# A nanobody against a Bacteroidales thioredoxin

The binder covers a surface of the Bacteroidales thiol reductase thioredoxin that runs along a helix and into the loop that follows it. This surface mixes hydrophobic side chains with charged and polar ones, and the loop offers backbone groups for hydrogen bonding. All structures and binding effects described here are computed predictions, and none has been measured.

Target sequence: MESSIKFTPESWEHFVTQNDAVLLYLYNTGCDICNTLRPKVKALVEQKFPKIKLVIINATDNLEFAAQIRMLSVPGIILYMEGKEMFRANGLIALSDFELKIRRPYEMMFE

Starting binder, a nanobody (VHH) of 113 residues: QVQLQESGGGLVQAGGSLRLSCAASGNIDGNAAKGWYRQAPGKEREFVAAITYGGTAAYADSVKGRFTISRDNAKNTVYLQMNSLKPEDTAVYYCASSNPQYWGQGTQVTVSS

Predicted structure:
Amino acid sequence: MESSIKFTPESWEHFVTQNDAVLLYLYNTGCDICNTLRPKVKALVEQKFPKIKLVIINATDNLEFAAQIRMLSVPGIILYMEGKEMFRANGLIALSDFELKIRRPYEMMFE
Amino acid sequence: QVQLQESGGGLVQAGGSLRLSCAASGNIDGNAAKGWYRQAPGKEREFVAAITYGGTAAYADSVKGRFTISRDNAKNTVYLQMNSLKPEDTAVYYCASSNPQYWGQGTQVTVSS
Repeated sequence: MESSIKFTPESWEHFVTQNDAVLLYLYNTGCDICNTLRPKVKALVEQKFPKIKLVIINATDNLEFAAQIRMLSVPGIILYMEGKEMFRANGLIALSDFELKIRRPYEMMFE
Repeated sequence: QVQLQESGGGLVQAGGSLRLSCAASGNIDGNAAKGWYRQAPGKEREFVAAITYGGTAAYADSVKGRFTISRDNAKNTVYLQMNSLKPEDTAVYYCASSNPQYWGQGTQVTVSS
């Protein structure tokens, strides 16, 4: 889901607790690595982890939100399961390593 | 390894001012946003202010209008100007960079009544 809705810390906490699994993807418009990675993250979730709700947020337009969750670098990725952060990564993200990190919690939760 | 060195804390009376500095070293800090966080005794760290490399800033509601974050990119240093200080601003203040799992020791700010 590419959200046009701005999250506050409170509404974000509510959102991640209301959904079994959430993957947050943070980008900026001028970030070439972010723009290359974004469609690959979307395809990965859609094809291999369809029970994860993908949320894509522009970090520059949401600097306070990004700072509140302590993700000051893009691209940024955070997986939440049952309202709890499972892991995060930022900067140069190897998507194959990321897939492996999602797979084990995903299988444990949705088997 | 990212090294963050906070300085400029101290004891000040309510209504007073302090200016904090955070010098950062390492290769991940060039274009990343930087920020200030604080932790009062018995509480979790909370967001105070953040600034992008280009100078766009964001603030927690509790400090808007009183605190100003700025950066000197040539010195890889971020500043927090704290005005109109209140006792509730008492905390250890930490600087963070793009990878906030690395924190400095912090600098104590104590605001007396």

Residues are numbered sequentially along each chain, without an antibody numbering scheme. In the starting model, the binder's CDR2 residues A50, T52 and A58 gather around L63 of the target helix, and its framework F47 lies against target E64, A67 and Q68. Binder Y37 hydrogen-bonds to the backbone of target A67. Along the target loop, the binder's Y37, P100 and W103 rest on R70, its A33 pairs backbone to backbone with L72, and its S98 touches S73. Each round mutates the best binder so far, called the parent, and is compared with it.

1. G35->R, in CDR1, is predicted to bind much worse. The parent's glycine only grazes target L72, and the arginine variant has no reliable pose from which to read contacts. A long, charged side chain probably finds no room so close to that leucine. The starting design remains the parent.

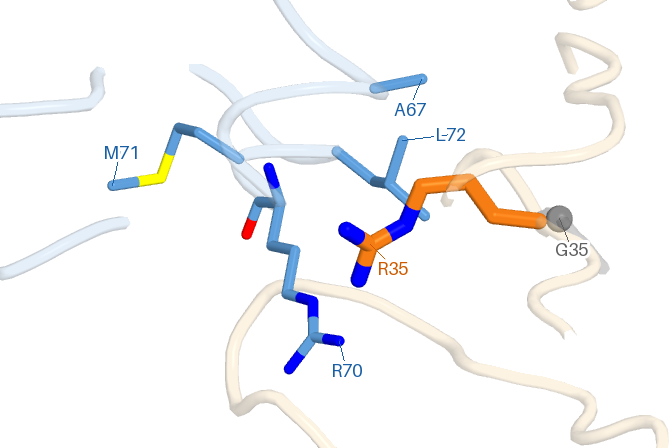
G35->R laid onto the parent's pose near target A67, R70, M71 and L72, with the old side chain in gray, the new one in orange and target residues in blue. Each close-up shows one of several predicted models, with close polar atoms joined by dashes; the text follows the consensus of the predictions, so the two can differ.

2. With A50->Y/A58->H, both in CDR2, the modelled interface deteriorates sharply. Both alanines sit against target L63, and binder A58 also meets target E64. The variant cannot be placed with confidence, which suggests that one or both rings crowd the helix where a methyl group fits. Neither mutation is kept.

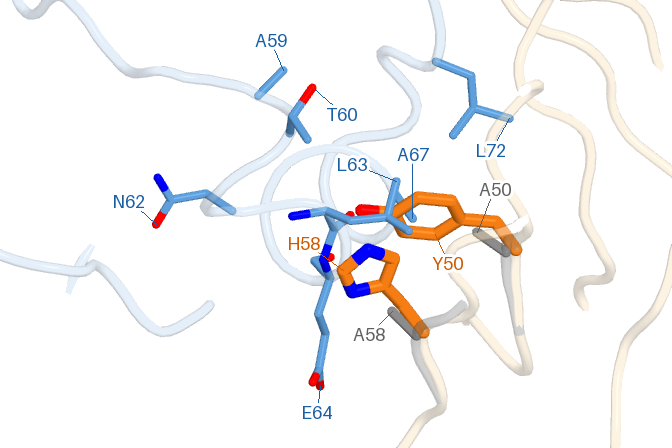
A50->Y/A58->H laid onto the parent's pose, with target residues including T60, L63, E64 and A67.

3. D29->S/S98->G, in CDR1 and CDR3 respectively, is predicted to bind better. Binder position 29 has no lasting contact with the target as either residue. At position 98, serine's packing against target S73 gives way to a light touch on L72 and S73. Glycine may let CDR3 settle more easily against the target loop, but the contacts do not explain the gain, and the two mutations cannot be separated. Both enter the parent.

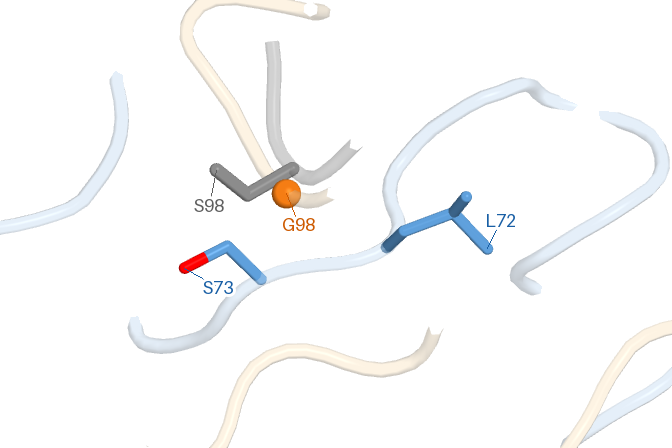
S98->G beside target L72 and S73.

4. T52->S, in CDR2, is predicted to be tolerated, with no clear gain or loss. Threonine packs against target L63, whereas serine, one methyl group smaller, only brushes T60 and L63. The close approach of like charges between binder D61 and target E64 also disappears, and might offset the lost packing. The parent keeps T52.

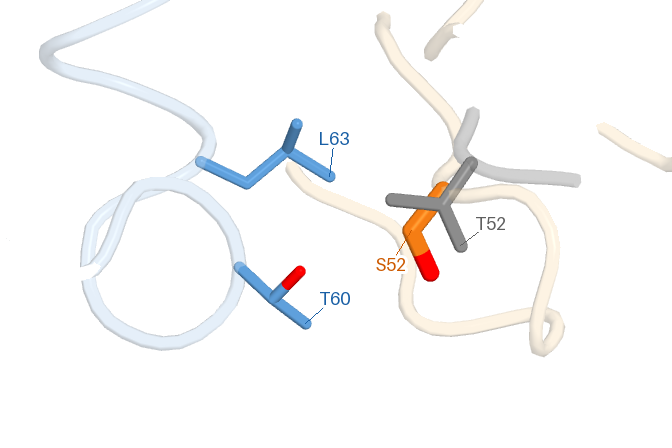
T52->S beside target T60 and L63.

5. The modelled interface improves with A57->T/Q101->P, in CDR2 and CDR3. Binder position 57 skims target L63 before and after, while position 101 goes from light contact with target R70 and L72 to R70 alone. The more telling change is at binder N99, which gains hydrogen bonds from its backbone to target S73 and N90, and from its side chain to the backbone of target A89. Proline restricts the backbone and may hold CDR3 in a suitable shape, although a contribution from the threonine cannot be excluded. The pair is carried forward.

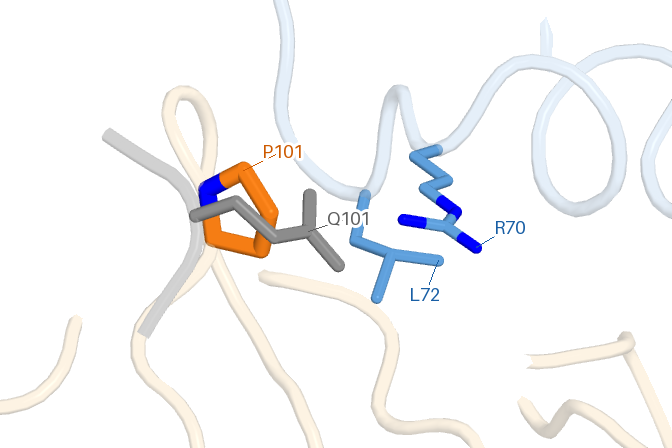
Q101->P beside target R70 and L72.

6. G30->R, in CDR1, leaves predicted binding about the same. Neither residue makes a persistent contact with the target, so the arginine presumably finds free space and nothing to pair with. The parent is unchanged.

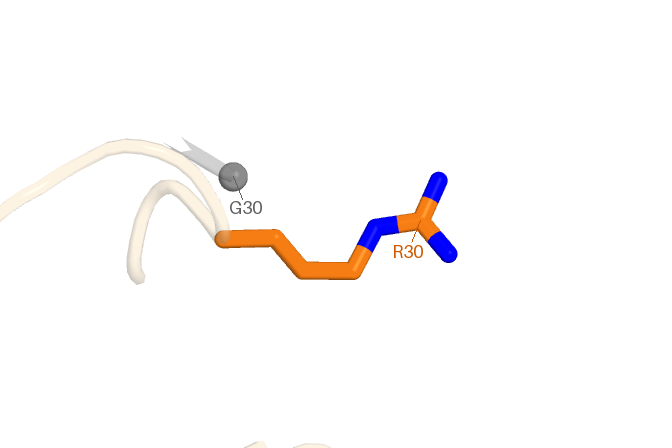
G30->R, with no target residue close enough to be drawn.

7. T52->S/G98->E, in CDR2 and CDR3, is expected to hurt considerably. Serine again loosens the contact with target L63. In the current parent, G98 forms a backbone-to-backbone hydrogen bond with target L72, but the glutamate's backbone bonds to S73 instead. Binder A33 also loses its backbone bond to target L72, and binder F47 and T56 lose their packing on target E64 and T60, respectively. Since T52->S alone was neutral in an earlier parent, glutamate is the likelier cause, perhaps by shifting the binder along the loop. The variant is discarded.

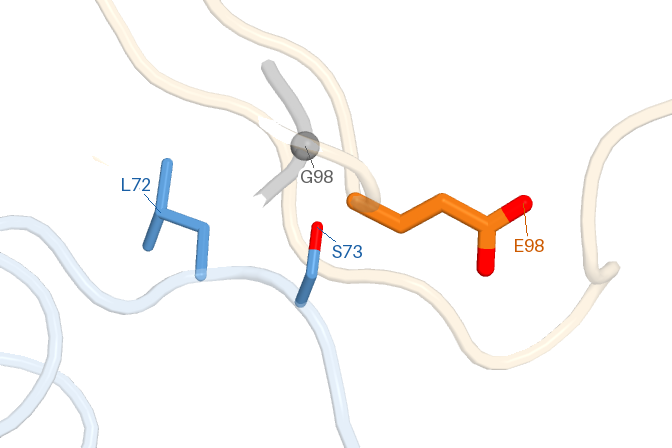
G98->E beside target L72 and S73.

8. The variant Y59->N/P100->Y, altered in CDR2 and CDR3, is much less likely to bind, by the model. Binder position 59 stays at the fringe of target E64, and tyrosine at 100 loses the proline's faint contact with target N90. Larger losses occur elsewhere: the hydrogen bonds from binder R45 to target R70 and from binder G98 to target L72, and the packing of binder N99 on target M71. Removing the proline plausibly unsettles CDR3, though the loss of Y59 may also matter. The parent stands.

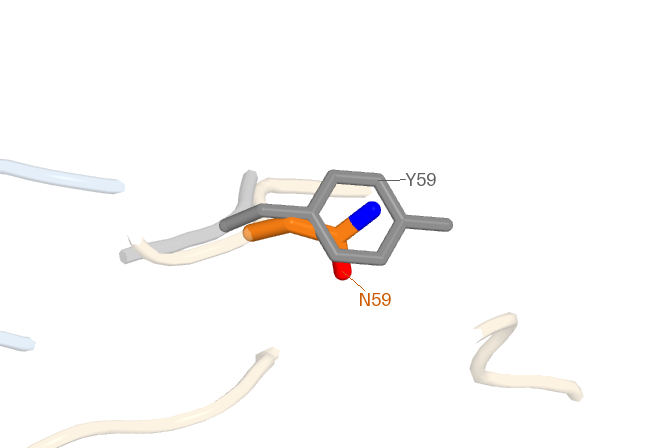
Y59->N, with no target residue near enough to be shown.

9. A50->W/T52->I, within CDR2, is predicted to be severely damaging. The original residues both pack on target L63, and no dependable pose emerges for their replacements. Greater hydrophobicity might seem to suit a leucine, but the space is probably too tight. As in round 2, an aromatic residue at binder position 50 is a suspect, without having been tested alone. Both mutations are dropped.

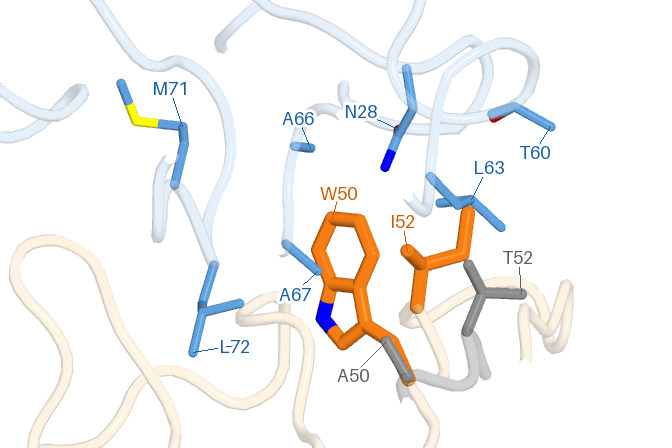
A50->W/T52->I among target residues including T60, L63, A66, A67 and L72.

10. A32->D/N99->Q, in CDR1 and CDR3, makes little difference to predicted binding. Alanine barely reaches target L72 and S73, whereas aspartate packs against S73 and hydrogen-bonds to it. The longer glutamine keeps the contact with target M71 and the bond to N90, on which it now also packs, but exchanges the bonds to S73 and A89 for one to the backbone of R70. Binder G98 loses its bond to target L72. Gains and losses appear to cancel, and the parent is retained.

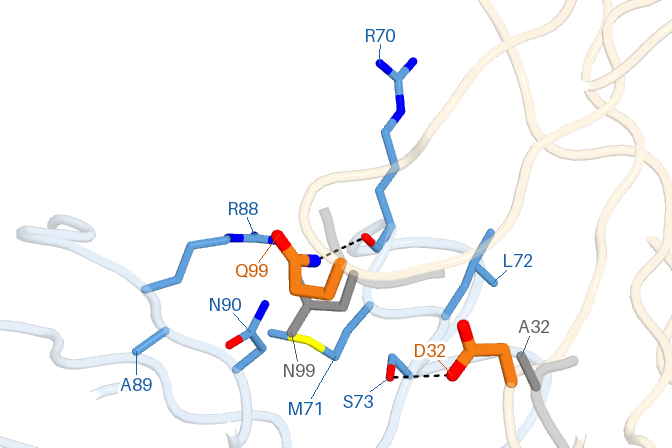
A32->D/N99->Q with target R70, M71, L72, S73, A89 and N90.

11. K34->M, in CDR1, is predicted to be advantageous. Neither side chain has a steady contact with the target. Nearby, however, binder N31 now packs on target C31 and V74 and pairs its backbone with that of V74, while binder A33 gives up its packing on target L72. Position 34 usually points into a nanobody's core, where methionine is more suitable than a charged lysine, so the mutation may act by repositioning CDR1. This variant becomes the parent.

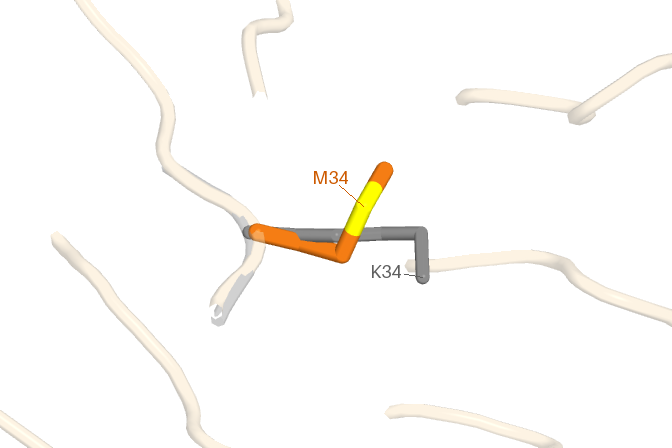
K34->M, with no target residue within drawing distance.

12. N31->V/T57->S, in CDR1 and CDR2, is predicted to bind worse. Valine loses the asparagine's packing on target C31 and V74 and the backbone bond to V74, and only grazes target S73. Binder position 57 remains marginal to target L63, so suspicion falls mainly on the valine, whose branched side chain may disfavor the loop shape that asparagine allows. The parent keeps N31 and T57.

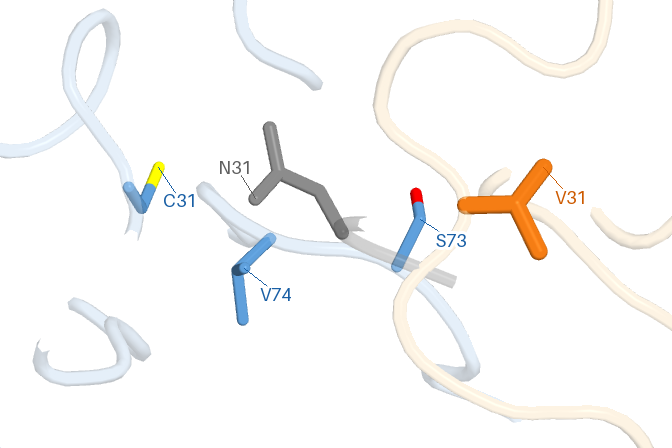
N31->V near target C31, S73 and V74.

13. Under T52->S/A96->S, in CDR2 and at the base of CDR3, the modelled interface deteriorates markedly. Serine at 52 only brushes target T60 and L63, and position 96 touches target L72 lightly as either residue. Binder A33 regains its packing on L72, but binder N31 loses its hold on target C31 and V74, reversing the contact changes of round 11. Given round 4, a hydroxyl group beside the target's leucine may be the problem, although T52->S could cost more in this parent. Neither mutation is adopted.

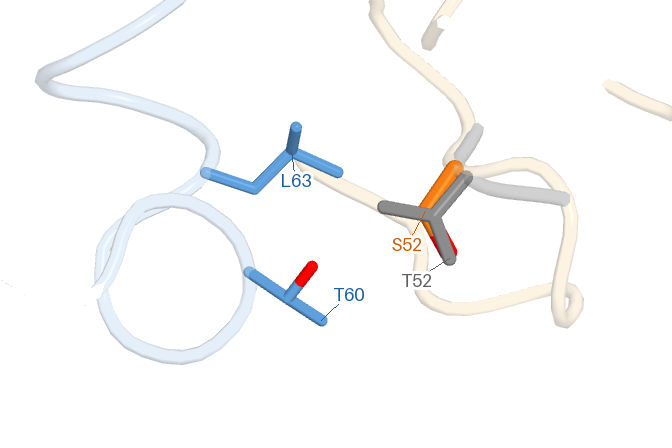
T52->S near target T60 and L63.

14. Y59->F/N99->L, in CDR2 and CDR3, is expected to hurt. Phenylalanine, like tyrosine, scarcely touches target E64. Leucine packs more widely than asparagine, against target M71, G76, R88, A89 and N90, and binder Y37 gains packing on target R70. The bond to target N90 survives, but those to S73 and A89 are lost. Because glutamine was tolerated in round 10 while forming a different bond, this site may prefer a polar side chain to extra packing, though neither replacement was tested alone. The parent is unchanged.

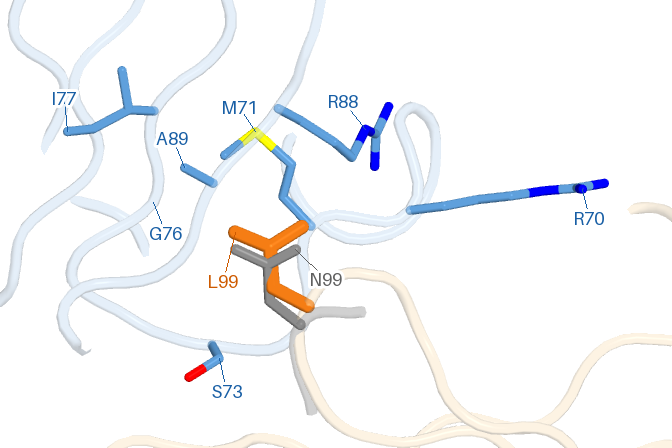
N99->L among target residues including M71, S73, G76, R88 and A89.

15. Mutating CDR3 with G98->Y/P101->K leaves the binder far less likely to bind, by the model. Tyrosine forfeits the glycine's backbone bond to target L72 and only skims S73, while lysine loses the proline's slight contact with target R70. Binder N99 loses its bonds to target S73 and A89, and binder Y37 no longer packs on target L72. Added bulk at 98 and the missing proline could each distort CDR3. The variant is set aside.

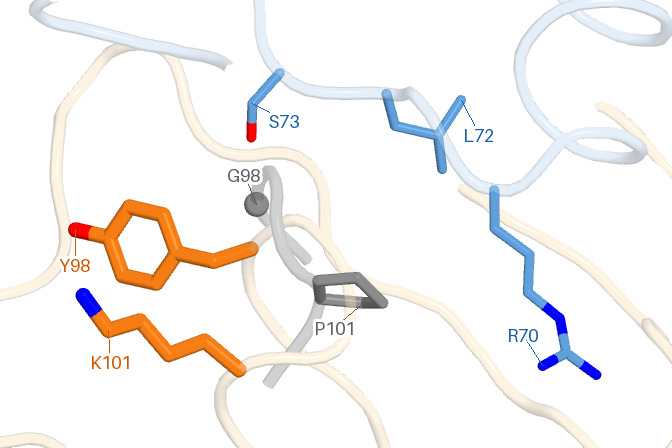
G98->Y/P101->K near target R70, L72 and S73.

16. With A50->V/T57->Y, both in CDR2, the modelled interface is about as good as before. Valine keeps the alanine's contact with target L63 and also reaches A67, while tyrosine, like threonine, hardly touches L63. Binder Y37 and T56 gain packing on target R70 and L63, respectively. Position 50 thus seems to accept a modest increase in size, but the added contacts bring no clear predicted benefit, and the parent is kept.

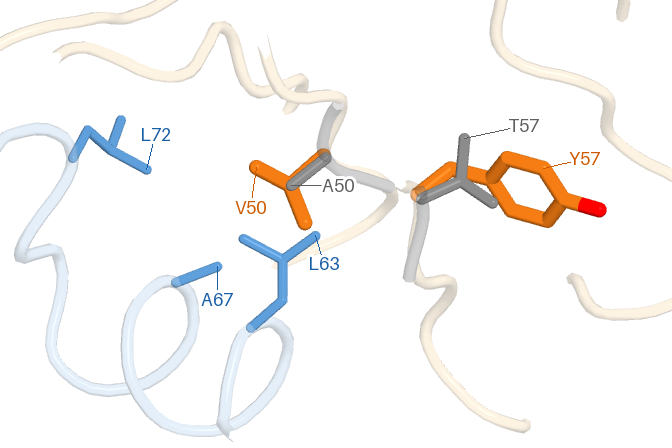
A50->V/T57->Y near target L63, A67 and L72.

The best design is the parent established in round 11, which carries D29->S/K34->M/A57->T/S98->G/Q101->P. It has a confidently modelled interface and is predicted to bind much better than the starting nanobody.

Final sequence: QVQLQESGGGLVQAGGSLRLSCAASGNISGNAAMGWYRQAPGKEREFVAAITYGGTTAYADSVKGRFTISRDNAKNTVYLQMNSLKPEDTAVYYCASGNPPYWGQGTQVTVSS

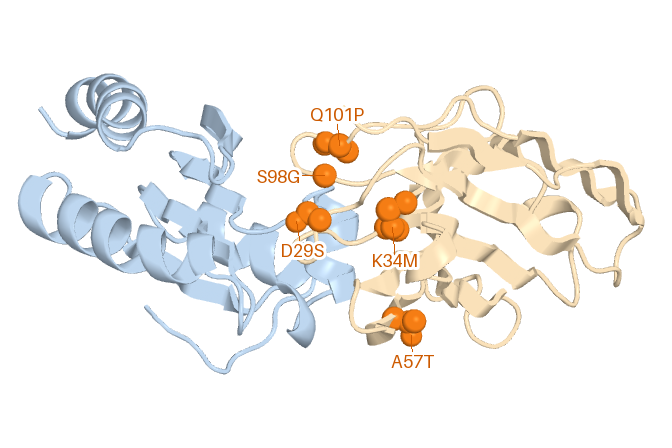
The final complex, with the target in pale blue, the binder in pale orange and the side chains that differ from the start as orange spheres.

The predictions favor a binder that fits closely against the target helix and hydrogen-bonds along the adjoining loop. Around target L63 and E64, they favor compact side chains: alanine or valine at binder position 50, threonine at 52 and alanine at 58. The framework aromatics F47, Y37 and W103 cover target E64, A67, Q68, R70 and L72, and the backbone of binder R45 bonds to target R70, although none of these binder positions was varied.

At the target loop, the favored arrangement pairs the backbones of binder A33 and G98 with L72, and that of binder N31 with V74. It also places an amide side chain at binder position 99, where asparagine links to target S73, A89 and N90. Methionine at binder position 34 and prolines at 100 and 101 appear to support these contacts indirectly, so residues that scarcely touch the target deserve attention too.

The predictions argue against arginine at binder position 35 and, less certainly because the mutations came in pairs, against aromatic rings at 50, large side chains at 98, serine at 96, hydrophobic replacements at 31 or 99, and removal of either CDR3 proline. Extra packing alone is not expected to help, particularly when it costs hydrogen bonds to the target.